The target is a bacterial Pirin N-terminal domain-containing protein.

Target sequence: MSIQIIPKERQATGQFNGGEIIENKPIGFPREGGTTRPYSSLFYWAYAEAKTDSTIGLHPHEGFEIMSFVLKGGIRHYDTKLKEWKSLQAGDAQIIRAGKGIQHAEFMAKGAAMFQIWLDPNLSKTLKQPASYNDYKMDDMPLHEENGISVRTYIGGKSPFVLDAKDIEIKRLEFAKADYKKDISPEKIYSIYILEGNFLINNKEVKTDDFIIISEASEIYISSENKGKIFMVASPAKLDYKTYAEVMRERVQG

Starting minibinder: MSEEEIEELVEKVIKAAKIMFGSATEKEFNQMREVLREGARRGWNYFELADLIIELYMEGYFS

Computed backbone of the complex, before any changes:
């Protein structure tokens, strides 16, 4: 079992529009600092917060599945295929399947916060597909209660939110005073962001804005004495294709 | 392409880069222009040039 804890100060950072939108990036790139690089099908993970109303103007994407999960407030999305603005509120999610190319813009209202998470679903295939967009309301995501924990499933089970990337699970967990135990596969990597609170995860103390990577494990055990919120992504430890990040590293080093 | 068309395409990509790379410096944008001119002369389109600049920026090529 391996457990890595990446506190906010060791995450990459970013910004848009002169600091109107600021970011910490659990998964980022050498130019932006931080210690965590892409793994599994996870290419990029940013926590973004708007300090004022701000629009990130039209910019291009290809190939990736680009998800946004609204954590606070509201955002709006525009893209060159839809040619209209779509509004999302806290708890809602969206995906841009960039395919063979699309441009999009994003508005964030003051105080809004979101994750943006990019998955590599095998770019050698998806770069040939047309771009597409879907959004999902929080209330359409399956919710169940267990032992003082609300579990909302964004990806997996009966969720309508589907990906080209394979073997992904995404859940948001909301705790009162509770323990959460789950048998897991050592063939999966669990990537966890602490949204709010203090927890023990597999006997390690973690807190708000920590990012945790668990690999080669058969169990996750989370204990909370208080109210808290966790965002969890499970992804396959091995892929049957080379990721863009792997190809990029080979070209740069070759 | 004419040199004027090349510069127009390059500046279109730089406009997108300024949106995408909020922490990039003017020095880095000037370095990007040099690479983008070469790609444009080879016949690369907007998306291909944007992908190139994203890859190089992310890996710290210009830093």
């Amino acid at each position: 079992m391996s457990i890595q804890i990446i506190p906010k100060e060791r995450q990459a950072t970013g910004q848009f529009n002169g600091g109107e939108i600021i970011e910490n990036k659990p998964i980022g790139f050498p130019r932006e600092g931080g210690t965590t690089r892409p793994y599994s099908s996870l290419f990029y993970w940013a926590y973004a917060e708007a300090k004022t109303d701000s629009t990130i103007g039209l910019h291009p994407h290809e190939g990736f599945e680009i998800m946004s999960f609204v954590l606070k407030g509201g955002i709006r999305h525009y893209d060159t295929k839809l040619k209209e603005w779509k509004s999302l509120q806290a708890g809602d999610a969206q995906i841009i399947r960039a395919g063979k190319g699309i441009q999009h813009a994003e508005f964030m209202a003051k105080g809004a916060a979101m994750f943006q998470i990019w998955l590599d679903p095998n770019l050698s295939k998806t770069l040939k597909q047309p771009a597409s967009y879907n959004d999902y309301k929080m209330d359409d995501m399956p919710l169940h209660e267990e032992n003082g924990i609300s579990v909302r499933t964004y990806i997996g089970g009966k969720s309508p939110f589907v990906l080209d990337a394979k073997d992904i699970e995404i859940k948001r967990l909301e705790f009162a005073k509770a323990d959460y135990k789950k048998d897991i596969s050592p063939e999966k990597i669990y990537s966890i962001y602490i949204l709010e609170g203090n927890f023990l995860i597999n006997n390690k103390e973690v807190k708000t804005d920590d990012f945790i990577i668990i690999s080669e494990a058969s169990e996750i055990y989370i204990s909370s004495e208080n109210k808290g919120k966790i965002f969890m992504v499970a992804s396959p430890a091995k892929l049957d294709y080379k990721t863009y990040a792997e190809v990029m590293r080979e070209r740069v080093q070759g | 392409m004419s040199e004027e068309e090349i510069e127009e395409l390059v500046e279109k990509v730089i406009k997108a880069a300024k949106i995408m790379f909020g922490s990039a410096t003017e020095k880095e944008f000037n370095q990007m222009r040099e690479v983008l001119r070469e790609g444009a002369r080879r016949g690369w389109n907007y998306f291909e040039l944007a992908d190139l600049i994203i890859e190089l920026y992310m890996e710290g090529y210009f830093s």

All structures here are computer models, and the effects on binding are predicted from them rather than measured.

## Trial 1: E48Q

Changing the binder by E48Q raises predicted affinity. E48, in helix 3, has no stable contact with the target, and Q48 only grazes target E62. Elsewhere, binder M58 loses contact with target F43. With so little new contact, the likely benefit is the removal of a negative charge near the acidic E62. Q48 is carried forward.

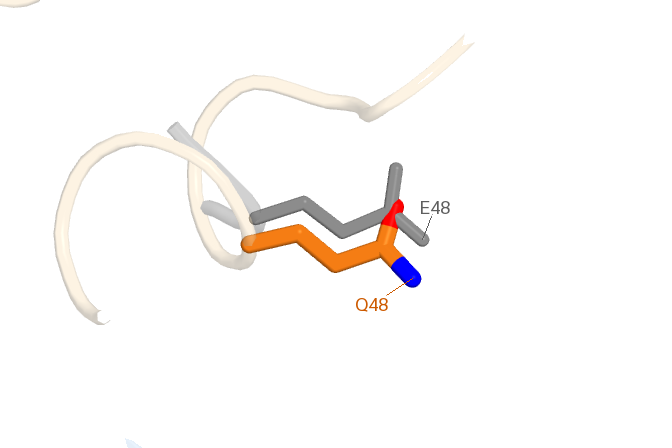
E48Q, with the old side chain in gray and the new one in orange; target residues, blue in the close-ups, are too distant to appear here. Dashes in these pictures mark polar contacts in a single prediction; the discussion ignores those that don't recur across predictions.

## Trial 2: I19H and D51L

With I19H and D51L together, computed binding goes down sharply. In helix 1, binder I19 lies against target I56, G57 and H59, whereas histidine reaches only G57 and H59. In helix 3, binder D51 sits against the like-charged target E62, and leucine meets target Y244 instead. The whole binder also shifts on the target, and the loss cannot be assigned to either change alone. Neither is kept.

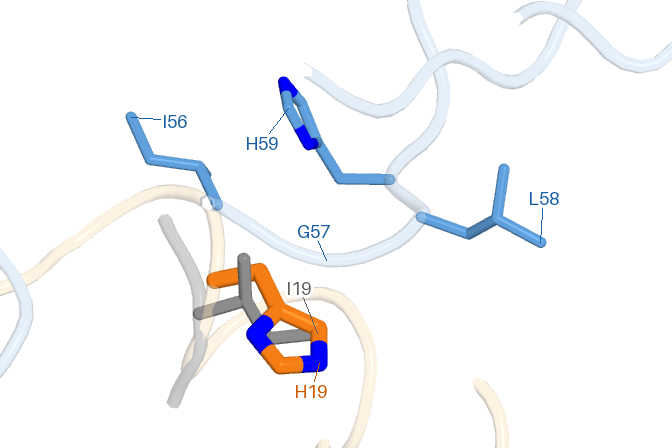
I19H beside target I56, G57, L58 and H59.

## Trial 3: G22P

The predicted effect of G22P is strongly negative. Binder G22, in the loop after helix 1, makes a backbone hydrogen bond to target Q15. Proline, which has no backbone NH and restricts the loop's shape, trades that bond for contact with target F16.

Some packing is gained around binder M58 and E59, but binder I19 leaves target I56, and the hydrogen bonds from binder E55 to target Y244 and from binder M58 to the backbone of target R31 disappear. These wider losses may outweigh the gains in this sequence. G22 stays.

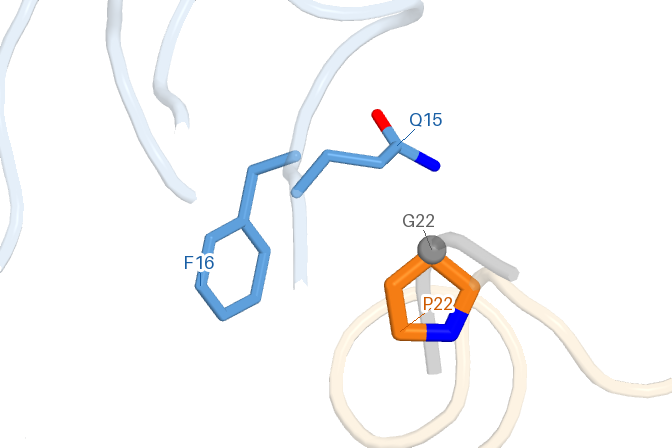
G22P with target Q15 and F16.

## Trial 4: G22Q

G22Q is expected to give a much weaker binder than the best design so far. Glutamine touches target F16 and hydrogen-bonds to the backbone of target N17, but the bond to Q15 is gone. Although binder E59 gains a salt bridge to target R37, binder I19 again leaves target I56, and binder M58 loses its backbone bond to target R31. Altering this loop seems to disturb contacts well beyond it, and the change is dropped.

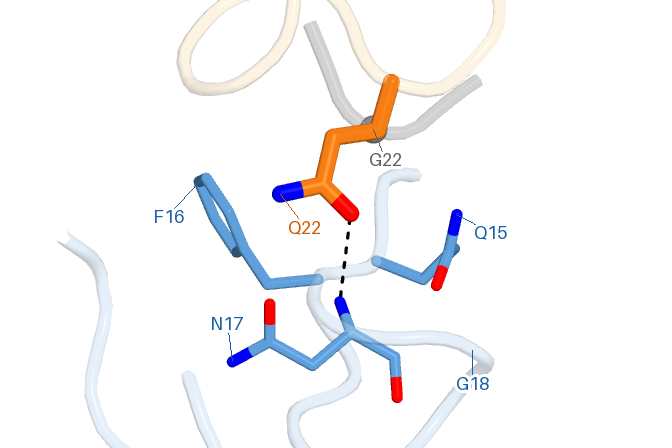
G22Q near target Q15, F16, N17 and G18.

## Trial 5: G22Y and S23H

Predicted affinity falls steeply when G22Y is combined with S23H. Beforehand, the backbones of binder G22 and S23 hydrogen-bond to target Q15 and R31, respectively. Afterwards, the binder cannot be placed reliably, so there are no new contacts to interpret. The loop may struggle to accommodate adjacent bulky rings, but their effects are not separated. Both changes are discarded.

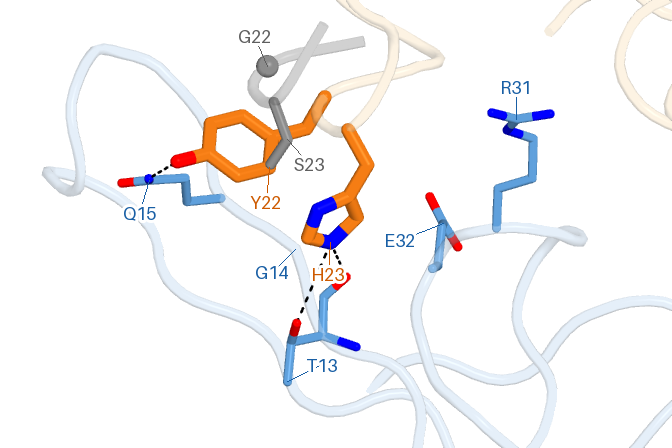
G22Y and S23H, with target residues including Q15, R31 and E32.

## Trial 6: G22P and E55L

Pairing G22P with E55L sends computed binding up by a large margin. Binder E55, in helix 3, hydrogen-bonds to target Y244, touches M248 and forms a salt bridge with R251. Leucine gives up the polar bonds and nestles among target F43, Y244 and M248. Binder P22 rests against target Q15 and F16 in place of glycine's hydrogen bond. Binder F21, E28 and I54 also gain packing with target F29, R31 and F43, respectively.

Since G22P alone is strongly unfavorable, the improvement points to E55L, probably because this aromatic and methionine patch suits a hydrophobic side chain better than a carboxylate. Whether proline helps alongside leucine is unknown, as E55L is not tried alone. Both changes are carried forward.

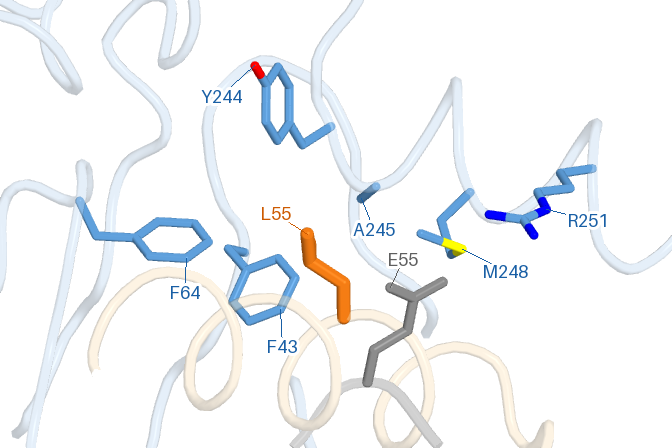
E55L among target F43, F64, Y244, A245, M248 and R251.

## Trial 7: M58Q and G60M

M58Q and G60M together have a negative predicted effect. Binder M58, near the end of helix 3, fits against target G28, F29, P38 and F43. Glutamine keeps all but G28, yet brings a polar amide into largely nonpolar surroundings. Binder G60 brushes target P30, while M60 finds no lasting partner. Binder M20 also loses target P60, and binder L55 loses target F43. Poorer hydrophobic packing is a plausible cause, though either change could be responsible. The best design so far stands.

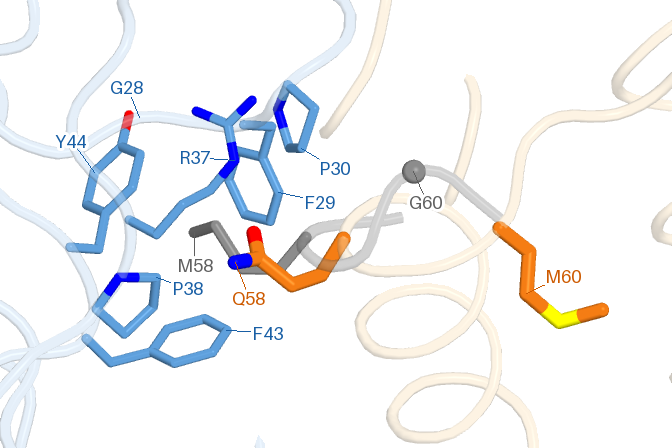
M58Q and G60M, with target residues including F29, P30, P38 and F43.

## Trial 8: D51G

Predicted affinity rises with D51G. Binder D51 presses a negative charge against target E62, whereas glycine has no side chain and only skims target Y244 and M248. Binder R42 now hydrogen-bonds to the backbones of target R251 and V252, although binder F47 loses target E62 and binder L55 loses target F43 and Y244. Relief of charge repulsion is the likeliest explanation, echoing E48Q. G51 joins the best design so far.

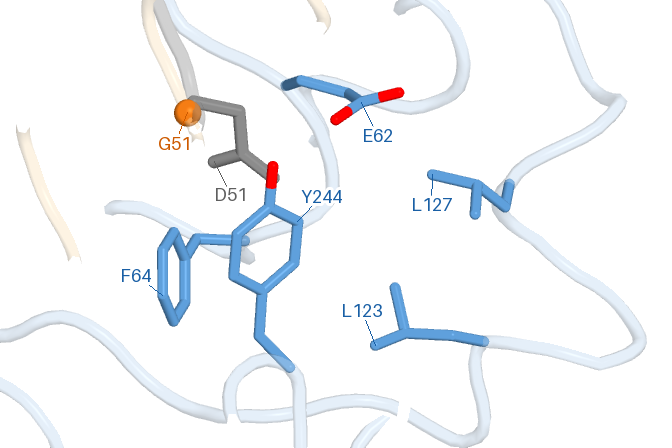
D51G with target E62, F64, L123, L127 and Y244.

## Trial 9: Y57I

Y57I leaves computed binding about where it is. In helix 3, binder Y57 contacts target F29 and R31, and isoleucine retains only F29. Target R31 also loses packing with binder E28 but gains a hydrogen bond from binder S23. The tyrosine ring appears dispensable when another hydrophobic group covers F29. With no gain, Y57 stays.

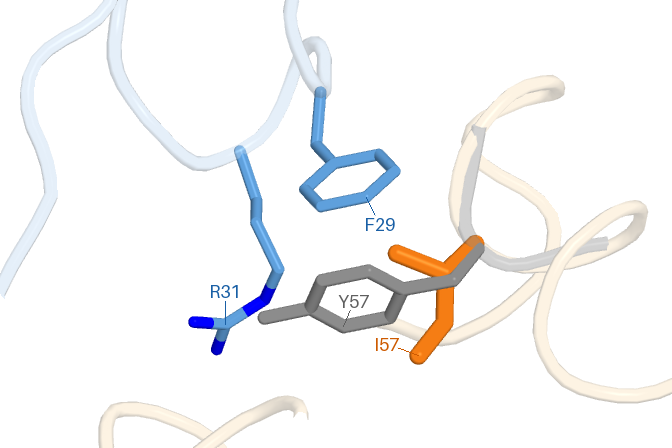
Y57I next to target F29 and R31.

## Trial 10: Q48E

The reversal Q48E has an essentially neutral predicted effect. Binder Q48 by now leans on target R251. Glutamate forms a salt bridge with that arginine but also sits near target E62, so attraction and repulsion may cancel. In trial 1, glutamate has no such bridge and binder D51 adds negative charge nearby, which could explain why removing it matters there. Q48 is retained.

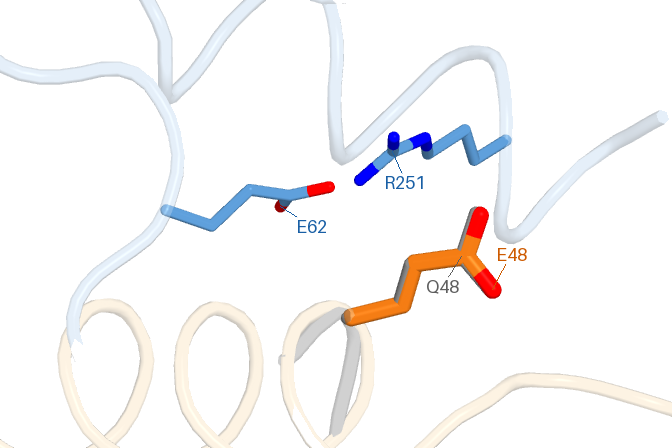
Q48E with target E62 and R251.

## Trial 11: F47R

F47R makes predicted affinity fall a long way. The ring of binder F47, early in helix 3, lies across target P60, G101, I102 and Q103. Arginine abandons all of these and touches target E62 without forming a salt bridge, while binder Q48 loses target R251. A flexible, charged side chain seems a poor substitute for a flat nonpolar ring here, even with an acid nearby. F47 remains.

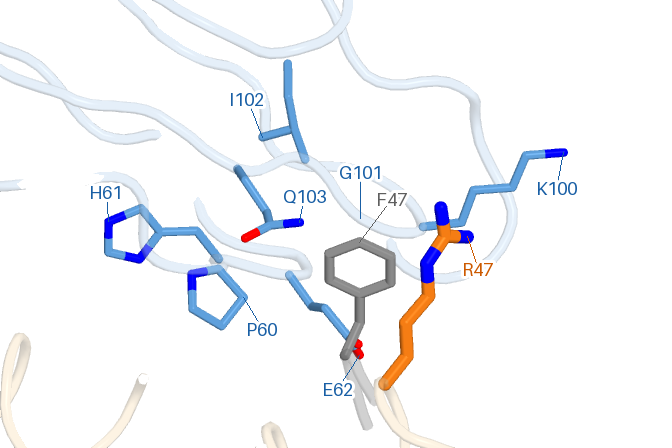
F47R amid target residues including P60, E62, G101, I102 and Q103.

## Trial 12: W44Q

With W44Q, the design is expected to bind about as well as the best design so far. Binder W44, in the loop before helix 3, covers target M248, R251 and V252, while glutamine makes no persistent contact. Binder R42 lets go of target R251 and V252, but binder L55 regains target F43 and Y244, and binder L56 meets target M248. That repacking may offset the losses. The change is not adopted.

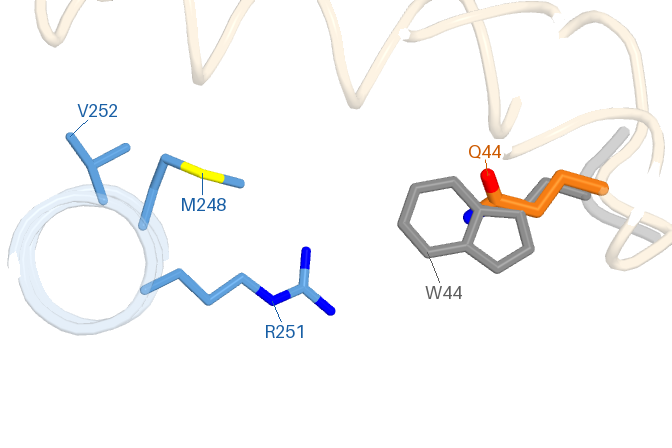
W44Q beside target M248, R251 and V252.

## Trial 13: W44E

Computed binding holds roughly steady with W44E. Like glutamine, glutamate gives up the tryptophan's contacts, and binder R42, L55 and L56 rearrange in the same way. It forms no salt bridge with target R251. Position 44 thus looks tolerant, however well packed the tryptophan appears. W44 is kept.

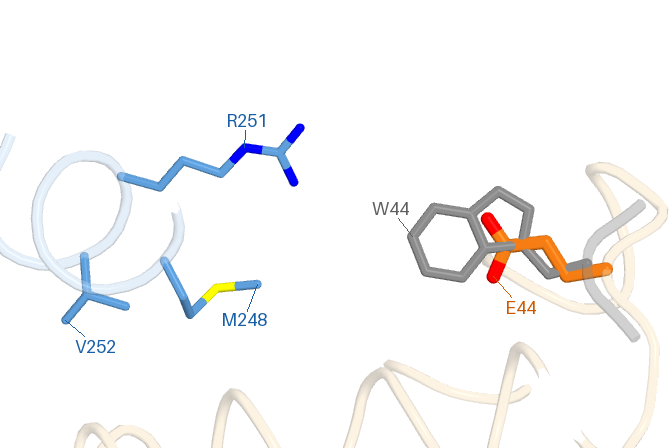
W44E beside target M248, R251 and V252.

## Trial 14: G51R

G51R produces no clear shift in predicted affinity. Where glycine hardly reaches the target, binder R51 contacts target L127 and Y244 and forms a salt bridge with E62. Binder F47 and L55 recover earlier contacts, but binder R42 loses its hold on target R251 and V252. Because glycine and arginine fare alike, avoiding a negative charge here seems more important than being small or adding a salt bridge. G51 stays.

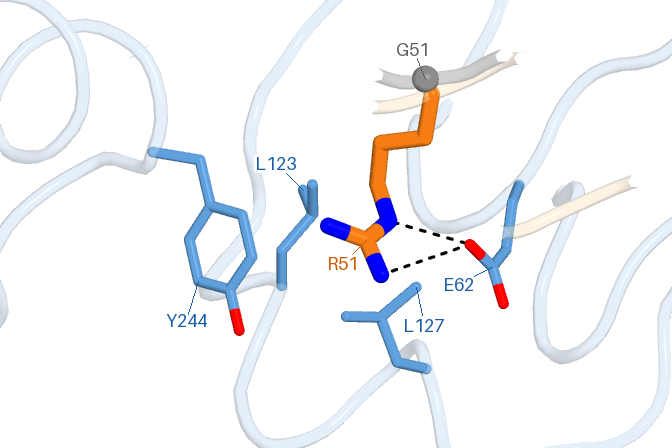
G51R with target E62, L123, L127 and Y244.

## Trial 15: L55W

The predicted effect of L55W is about neutral. Binder L55 now touches target A245 and M248. Tryptophan keeps both and extends to target R249 and V252, while binder R42 loses its packing against V252. The site apparently accepts a larger hydrophobic group without rewarding the extra surface, and L55 is retained.

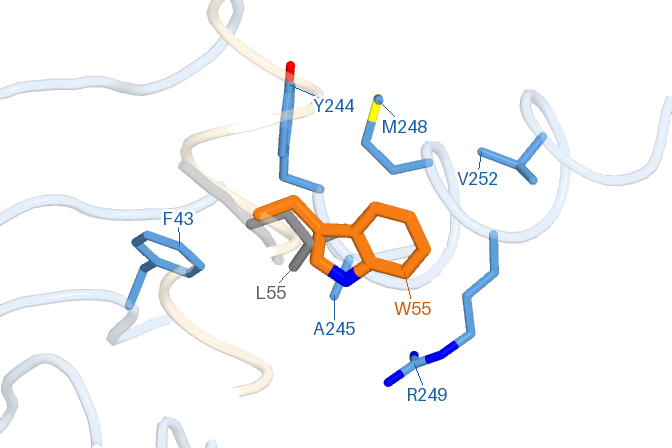
L55W among target F43, Y244, A245, M248, R249 and V252.

## Trial 16: P22T

After P22T, computed binding is much the same. Binder P22 rests on target Q15 and F16; threonine keeps the F16 contact and hydrogen-bonds to the backbone of Q15. Proline's rigid ring therefore seems unnecessary, consistent with E55L driving the gain in trial 6. P22 remains.

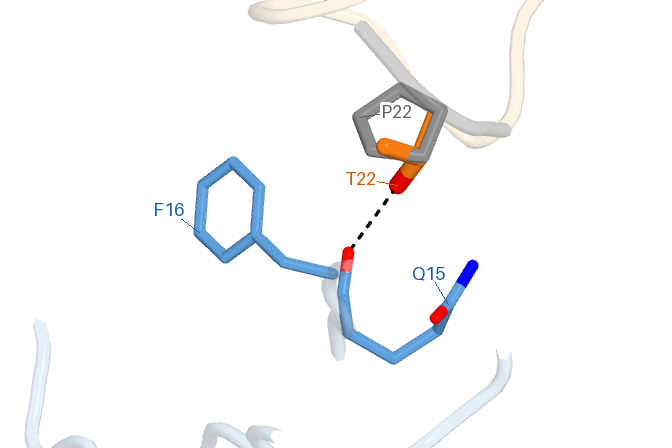
P22T next to target Q15 and F16.

## The resulting design

The best design overall carries G22P, E48Q, D51G and E55L. It is expected to be a much stronger binder than the starting design, and its interface is modelled with confidence.

Final sequence: MSEEEIEELVEKVIKAAKIMFPSATEKEFNQMREVLREGARRGWNYFQLAGLIILLYMEGYFS

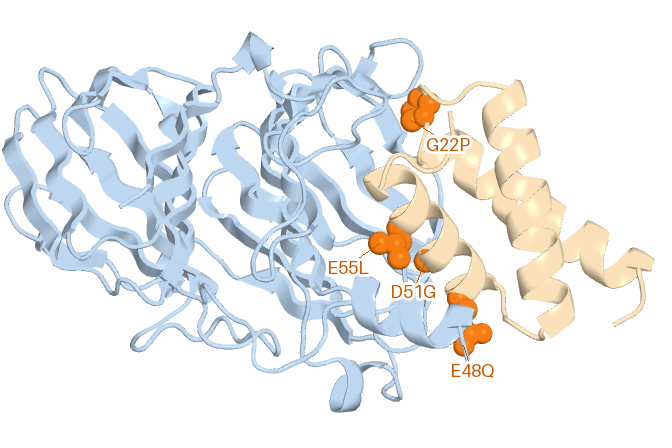
The final complex, with the target in pale blue, the binder in pale orange and the side chains that differ from the start as orange spheres.

## What the predictions favor

The predictions favor a largely hydrophobic face on binder helix 3. They prefer phenylalanine to arginine at 47, against target P60 and G101 to Q103, and a nonpolar residue such as leucine or tryptophan at 55, beside target M248. Methionine at 58, against target F29, P38 and F43, also looks worth keeping, as does binder I19 near target H59, though the evidence for each comes from paired changes. Binder positions 44 and 57 tolerate the replacements tried.

The main thing to avoid is uncompensated negative charge near target E62. Glycine or arginine suits binder position 51, and glutamate at 48 breaks even in a design where it can pair with target R251. The binder loop at 22 and 23 also needs caution: every change tried there with E55 present sharply lowers predicted affinity, while proline and threonine at 22 are both acceptable in designs carrying L55.